# An antibody Fv against a DUF2188 protein

The target is a small DUF2188 domain-containing protein from Enterobacterales. The modelled site spans strand, helix and loop surfaces, where many acidic side chains lie among aromatic ones.

Target sequence: MAKPLKKFTVVLNTDRGYYDFQVKAKDHHDAQIAAKENFGHGECDDEDWNASTAVVIVGWPEIWMGD

Starting Fv: VH: QVQLVQSGAEVKKPGASVKVSCKASGYIFTWHKINWMRQAPGQGLEWMGWIDPRRGKPTYADKFQGRVTFTLDTSISTAYMELSRLRSDDTAVYYCARGHSYMISYNKSYWGQGTLVTVSS VL: DVVMTQSPLSLPVTLGQPASISCRSSQSVSLSEYIEYLHWYLQKPGQSPQLLIYLVELRASGVPDRFSGSGSGTDFTLKISRVEAEDVGVYYCMQTVKPPLTFGQGTKLEIK

Computed backbone of the complex, before any changes:
């Protein structure tokens, strides 16, 4: 049984700046976990890093993050 | 704008070493890994490894372990790849690329222009 | 090592017609149920590779919507709905789930 996943955009405030991630997850809690996996794995090779969830947006809208 | 600029083409004899530079600009150098790839003439892409500039920690593909060294000079935002004991099948274009990230900057790919290394007797 | 296998390796296409490229991984390209670390690159003649699609289906900046990615598990597909002259080059799939990072053999797309 496959549950349909929802689209989310997660903005992380990290020790390497702000990052946004387009993910699919069942809810916003899992969306932020997926985004943190992307950051940790993609940028940090699963080494020491810090990130906090700034916002979780429903969908994959175009977003602009300020300076 | 993010840019990676590599050193110029090299011609080497078998048994020699080559050191290719990759100067990064347009971003905070310590925030992203630098990957090294190569592509022999008419062939596909081959990953050689990466270096994490936060810690200066390299990871090498097993095929190149013992012959390749990745280094950095963070004061000039430059990564280096040195390949030793060259042989003719090391003839390739060598690329540096900023590491994969699943963020805004990752919706763009940042590769150096490539450096041709020719190994011939 | 995660082996990436592409088919076809040569793809002659008539302008305006669709194209489809398959990529199969020897192992899962995901660490969790939500993310598959599978990407597509295009290397145009004489150029460095450029990212087309990341994380299976997300288009890189500036990539037209005639390019789409799909798949799951170990089977992935890149589609071009209508091939244009600028699409000529070699297409590579790539996994970043674990080192060594690996590419498919490449698919050379040509206009026939």
């Amino acid at each position: 049984m496959a549950k349909p996943l929802k689209k989310f955009t997660v903005v992380l405030n990290t020790d390497r700046g702000y990052y946004d991630f387009q993910v699919k997850a069942k809810d916003h809690h899992d969306a932020q976990i997926a985004a943190k996996e992307n950051f940790g794995h993609g940028e940090c090779d699963d080494e020491d890093w810090n990130a906090s969830t700034a916002v979780v947006i429903v969908g994959w809208p175009e977003i602009w993050m300020g300076d | 704008q993010v840019q990676l600029v590599q050193s110029g083409a090299e011609v080497k004899k078998p048994g020699a070493s080559v050191k290719v530079s990759c100067k990064a600009s347009g971003y905070i150098f310590t925030w992203h890994k630098i990957n090294w790839m190569r592509q022999a003439p008419g062939q596909g892409l081959e990953w050689m490894g990466w270096i994490d500039p936060r810690r200066g920690k390299p990871t090498y593909a097993d095929k190149f372990q013992g012959r390749v060294t990745f280094t950095l000079d963070t004061s000039i935002s430059t990564a280096y790849m040195e390949l030793s004991r060259l042989r003719s099948d090391d003839t390739a274009v060598y690329y540096c690329a900023r590491g994969h990230s699943y963020m805004i900057s990752y919706n763009k790919s940042y590769w150096g222009q490539g450096t041709l290394v020719t190994v011939s007797s | 090592d995660v082996v990436m296998t592409q088919s076809p390796l040569s793809l002659p296409v008539t302008l305006g017609q669709p194209a489809s490229i398959s990529c199969r991984s020897s192992q899962s390209v995901s660490l969790s149920e939500y993310i598959e670390y599978l990407h597509w690159y295009l290397q145009k003649p004489g150029q460095s590779p450029q990212l087309l699609i990341y994380l299976v289906e997300l288009r890189a900046s500036g990539v037209p919507d005639r390019f789409s990615g799909s798949g799951s598990g170990t089977d992935f597909t890149l589609k071009i709905s209508r091939v244009e002259a600028e699409d000529v080059g070699v297409y590579y799939c790539m996994q970043t789930v674990k080192p060594p990072l690996t590419f498919g053999q490449g698919t050379k797309l040509e206009i026939k």

All structures and binding outcomes described here come from computation, not from measurement. Numbering is sequential along each chain and follows no antibody scheme. Each step is compared with the parent, the best design so far, and its mutations are carried forward only if it ranks higher.

## The heavy-chain rim

The first step pairs heavy-chain W31F with heavy-chain K57R and is predicted to be tolerated. Tryptophan lies against target R16 and G17, while phenylalanine keeps R16 and hydrogen-bonds to it through the backbone. The arginine does not reproduce the lysine's salt bridge to target E47.

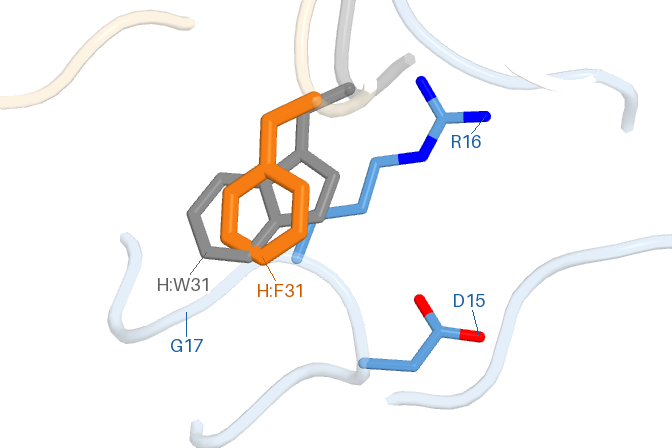
Heavy-chain W31F beside target D15, R16 and G17, with the old side chain gray, the new one orange and target residues blue. These views use one predicted model apiece and draw its polar contacts as dashes; some don't hold up in repeat predictions, and the text doesn't count them.

Heavy-chain K33Y ranks lower. Lysine rests against target D45, whereas tyrosine meets target E43 in a shifted pose. A positive side chain probably suits this acidic patch better than a bulky ring.

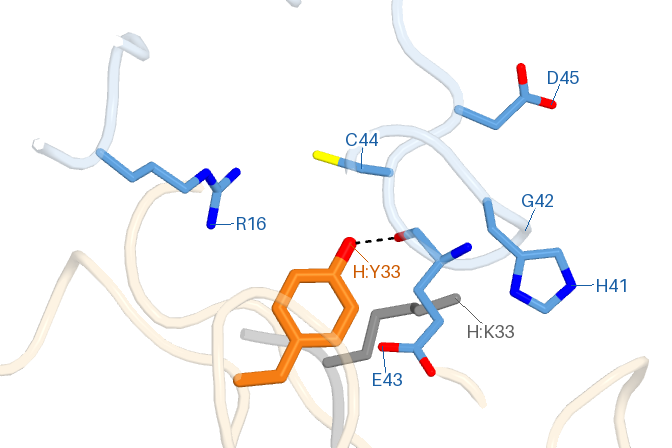
Heavy-chain K33Y with target R16 and H41 through D45.

## Around the target's helical face

Light-chain S32K, in CDR-L1, is predicted to diminish binding. Serine hydrogen-bonds to target E37, which lysine only grazes despite its complementary charge. Nearby, light-chain Y34 loses its hold on target D30.

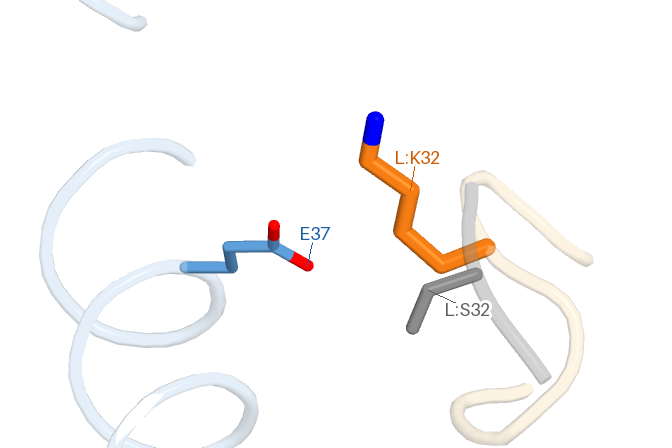
Light-chain S32K beside target E37.

Light-chain S32E also gives a poorer predicted binder. The hydrogen bond gives way to a negative charge close to target E37, a likely source of repulsion. The pose shifts, and heavy-chain contacts with target D45 and E47 are lost.

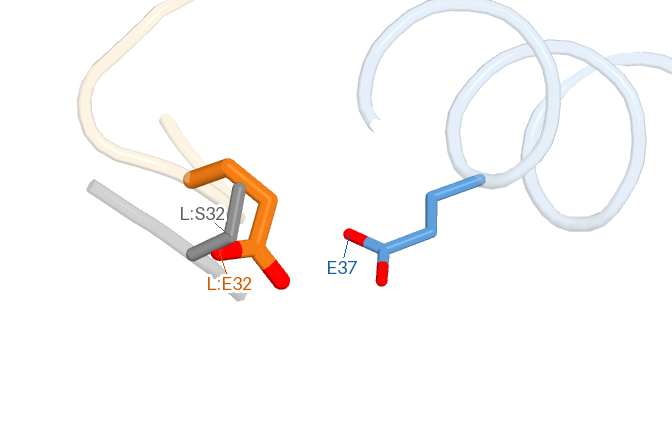
Light-chain S32E beside target E37.

Heavy-chain H32T with light-chain Y54R leaves the ranking about the same. Threonine gives up the histidine's contact with target Y19 and its hydrogen bond to E43, while arginine preserves the tyrosine's hydrogen bond to target Q22. The histidine's contacts appear dispensable in this combination.

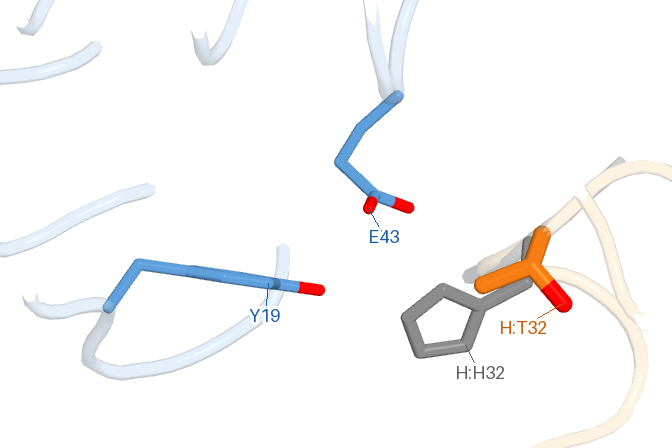
Heavy-chain H32T with target Y19 and E43.

Light-chain L55T is predicted to be tolerated. Leucine only brushes target N38 and threonine finds no lasting partner, so there seems little to lose here.

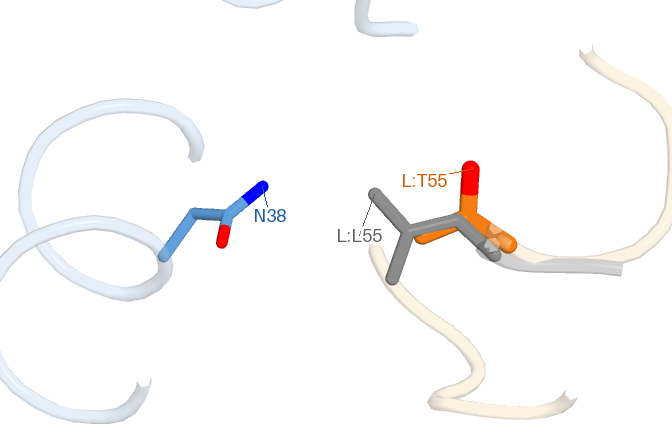
Light-chain L55T near target N38.

With light-chain S32R, the design ranks lower. Arginine does form a salt bridge with target E37, but light-chain Y34 again loses its hydrogen bond to target D30. Since long side chains of either charge fall behind serine, size probably matters more than charge at this position.

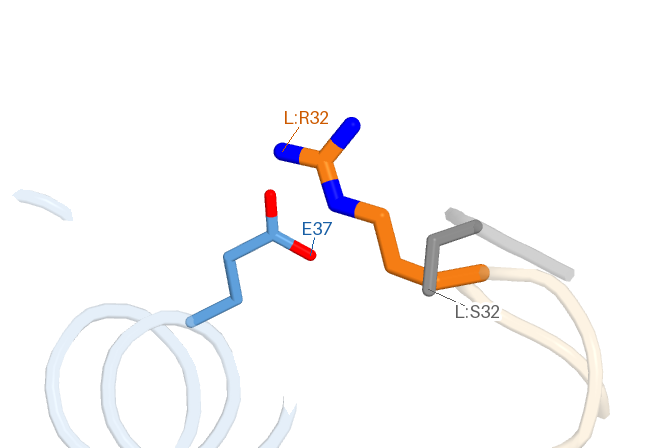
Light-chain S32R beside target E37.

## CDR-H3 and the surrounding loops

Heavy-chain Y102D is predicted to boost binding, and this variant becomes the parent. Tyrosine contacts target F21 and G42. Aspartate keeps only G42, while heavy-chain I104 now settles against target F21 and N38. Removing the ring may let CDR-H3 seat itself better.

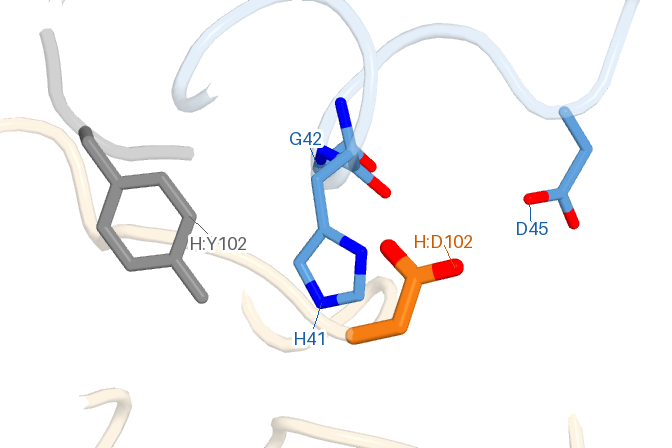
Heavy-chain Y102D near target H41, G42 and D45, with the old binder laid onto the new pose.

Combining heavy-chain W50N and I104H yields a far poorer predicted binder. Position 50 makes only glancing contact before and after. Histidine at 104 abandons target F21 and N38 and scarcely reaches Y19 and D20. The pose shifts, and light-chain Y37 loses its hydrogen bond to target E37. A polar ring may fit badly at 104, but the two mutations cannot be separated.

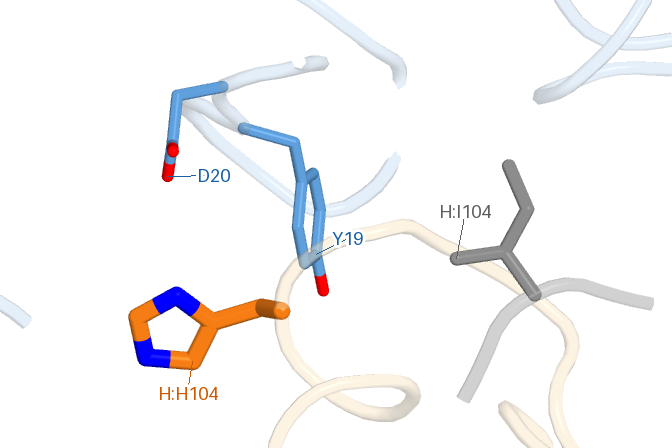
Heavy-chain I104H near target Y19 and D20, with the old binder laid onto the new pose.

Heavy-chain R54K with light-chain Y34K is predicted to be severely damaging. The heavy-chain lysine stays beside target R16 but lacks the arginine's salt bridge to target D46. The light-chain tyrosine nestles among target L5, A25, D30 and A34 and hydrogen-bonds to D30; its replacement keeps only A34, and the pose shifts. Losing a ring that supplies both surface and a hydroxyl is a plausible cause, though this step does not isolate it.

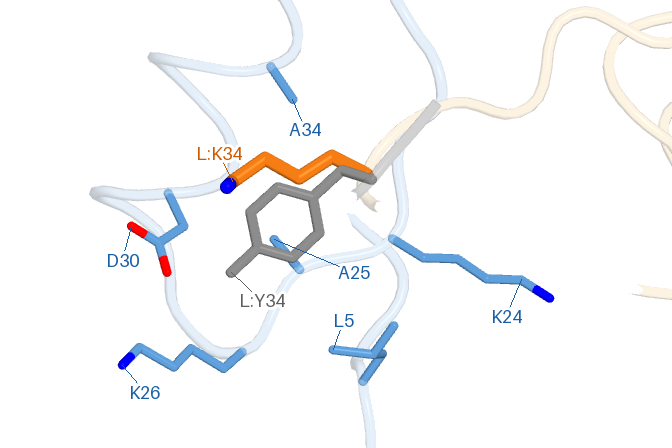
Light-chain Y34K among target L5, A25, D30 and A34.

Light-chain T96M ranks about level with the parent. The hydrogen bond to target H41 survives, as it comes from the binder's backbone. Methionine adds contact with target G42, but heavy-chain I104 leaves target F21 and N38, so gains and losses may cancel.

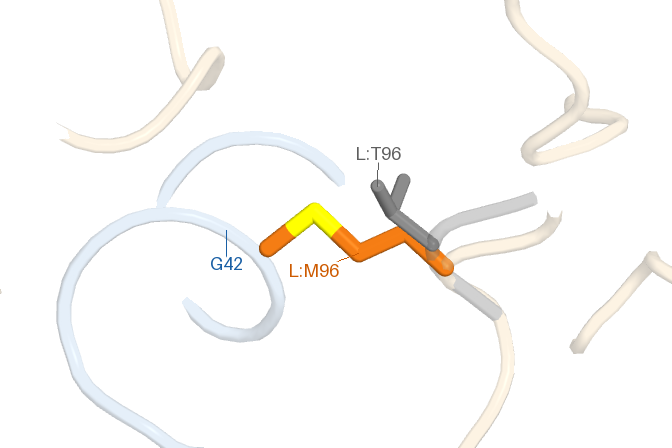
Light-chain T96M beside target G42.

Together, heavy-chain M103S and Y106E are predicted to be advantageous, and both pass into the parent. Methionine lies against target H41 and G42, whereas serine sits by target Y19 and F21 and hydrogen-bonds to D20, including its backbone. Glutamate at 106 has no stable partner, giving up the tyrosine's contacts with target Y19 and E43. Heavy-chain S105 gains a backbone hydrogen bond to target D20. Polar pairing with this strand probably explains the gain, which belongs to the mutations jointly.

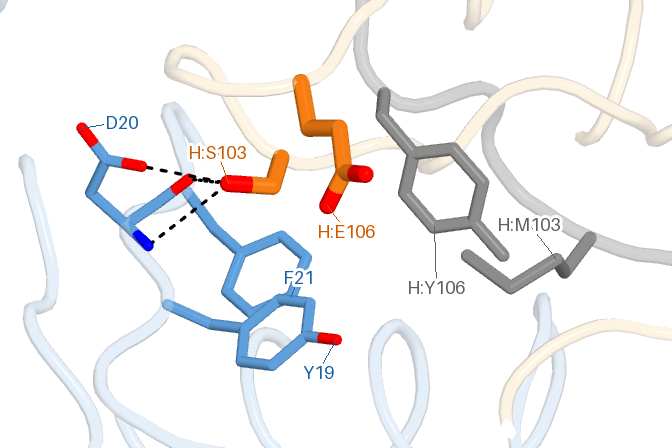
Heavy-chain M103S and Y106E with target Y19, D20 and F21, the old binder laid onto the new pose.

## The flanks of CDR-H3

Light-chain Y37N ranks far lower. Tyrosine hydrogen-bonds to target E37 and leans on H41, a span that asparagine is probably too short to cover. The variant cannot be placed reliably on the target, so its contacts are unknown.

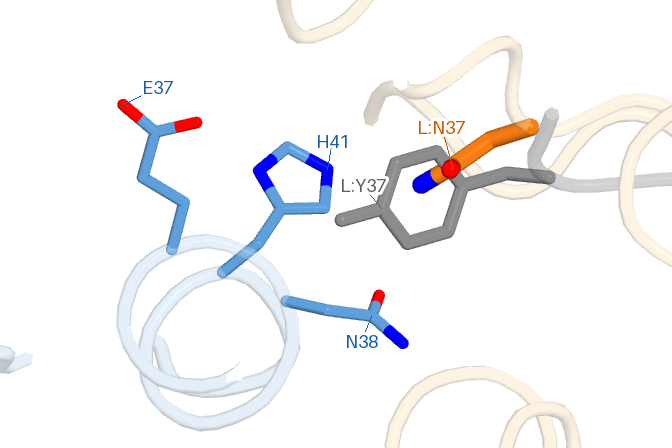
Light-chain Y37N with target E37, N38 and H41.

Light-chain L58N is predicted to diminish binding sharply. Leucine fits against target Q22 and W60, both of which asparagine hardly reaches. The two side chains are similar in size, suggesting that this patch needs a nonpolar partner.

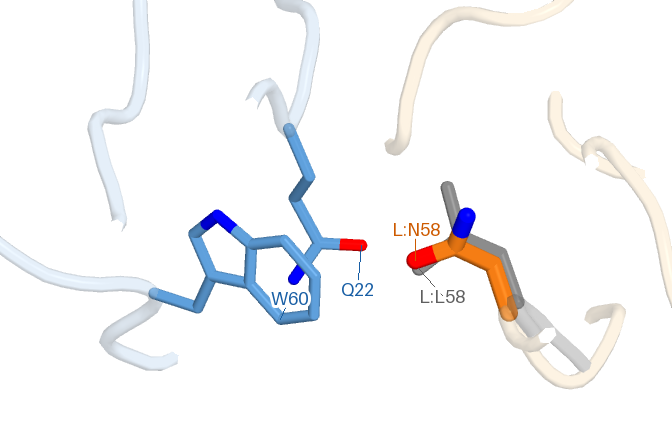
Light-chain L58N beside target Q22 and W60.

Heavy-chain H32R makes little difference to predicted binding. A salt bridge to target E43 replaces the histidine's hydrogen bond and close contact with that residue, apparently an even exchange.

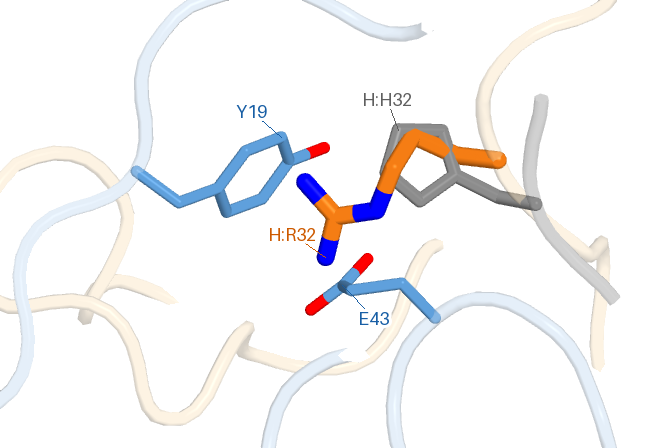
Heavy-chain H32R with target Y19 and E43.

Light-chain E33D with light-chain E57D gives a much poorer predicted binder. In the parent, light-chain E33 sits near the like-charged target D30, while light-chain E57 forms a salt bridge to target K24 and lies against W60. No dependable pose emerges for the variant. Both mutations keep the charge and shorten the side chain, so lost reach at 57 is plausible, but either could be responsible.

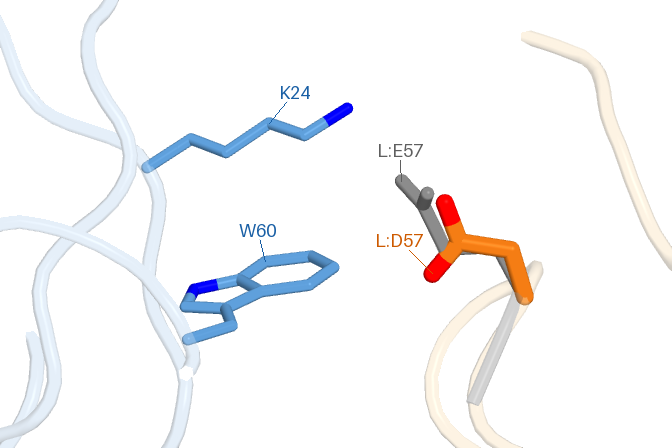
Light-chain E57D near target K24 and W60, with the variant laid onto the parent's pose.

## CDR-H3 along the target strand

Heavy-chain I104A ranks higher and is kept. Alanine retains the backbone-to-backbone hydrogen bond with target D20 and the contacts with D20 and Q22, losing the isoleucine's contact with F21. Heavy-chain D102 gains a hydrogen bond to target N38, although heavy-chain H32 loses one to target E43. With the backbone holding the strand, a smaller side chain may let the loop settle more easily.

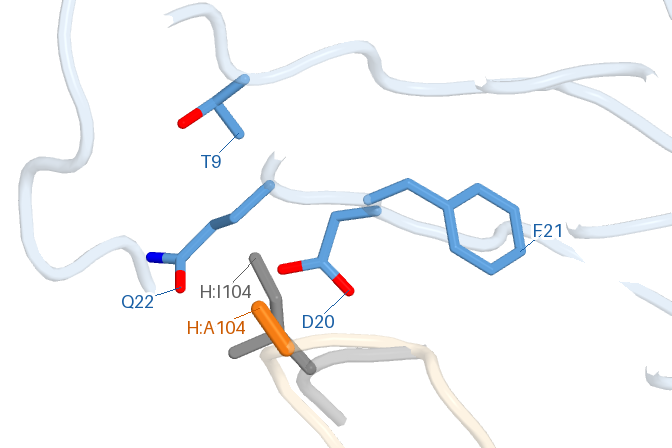
Heavy-chain I104A with target T9, D20, F21 and Q22.

## The whole interface

The best design carries heavy-chain Y102D, M103S, I104A and Y106E, all in CDR-H3. It is a far better predicted binder than the starting Fv, and its interface is modelled with confidence.

Final Fv: VH: QVQLVQSGAEVKKPGASVKVSCKASGYIFTWHKINWMRQAPGQGLEWMGWIDPRRGKPTYADKFQGRVTFTLDTSISTAYMELSRLRSDDTAVYYCARGHSDSASENKSYWGQGTLVTVSS VL: DVVMTQSPLSLPVTLGQPASISCRSSQSVSLSEYIEYLHWYLQKPGQSPQLLIYLVELRASGVPDRFSGSGSGTDFTLKISRVEAEDVGVYYCMQTVKPPLTFGQGTKLEIK

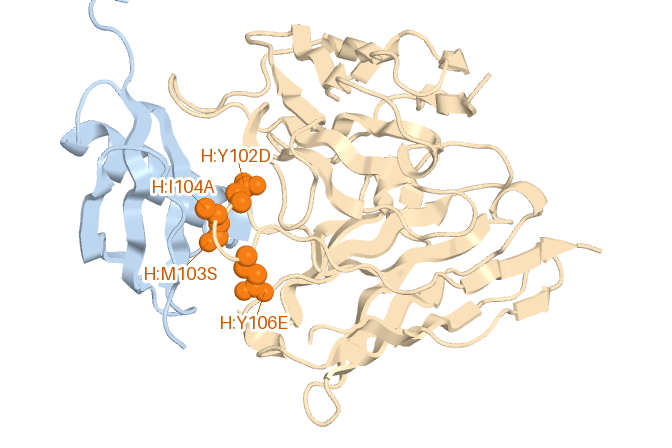
The final complex, with the target pale blue, the binder pale orange and side chains that differ from the start as orange spheres.

The predictions favor small, mostly polar side chains in CDR-H3. Heavy-chain S103, A104 and S105 hydrogen-bond to target D20, largely through backbone groups, while heavy-chain D102 engages target N38. At the rim, they prefer lysine to tyrosine at heavy-chain 33, beside target D45.

On the light chain, they favor a small serine at 32 and a tyrosine at 37, both bonding to target E37, and a nonpolar leucine at 58 against target Q22 and W60. Light-chain Y34, by target D30, and light-chain E57, by target K24, also appear worth preserving, although that evidence comes from paired mutations. Heavy-chain 32 and light-chain 55 and 96 accept the replacements tried without gain.

The changes to avoid are long charged side chains at light-chain 32, short polar replacements for the light chain's contacting tyrosine 37 and leucine 58, and probably bulk where CDR-H3 meets the strand. A new salt bridge alone does not ensure better predicted binding to this acidic target; the side chain also has to fit.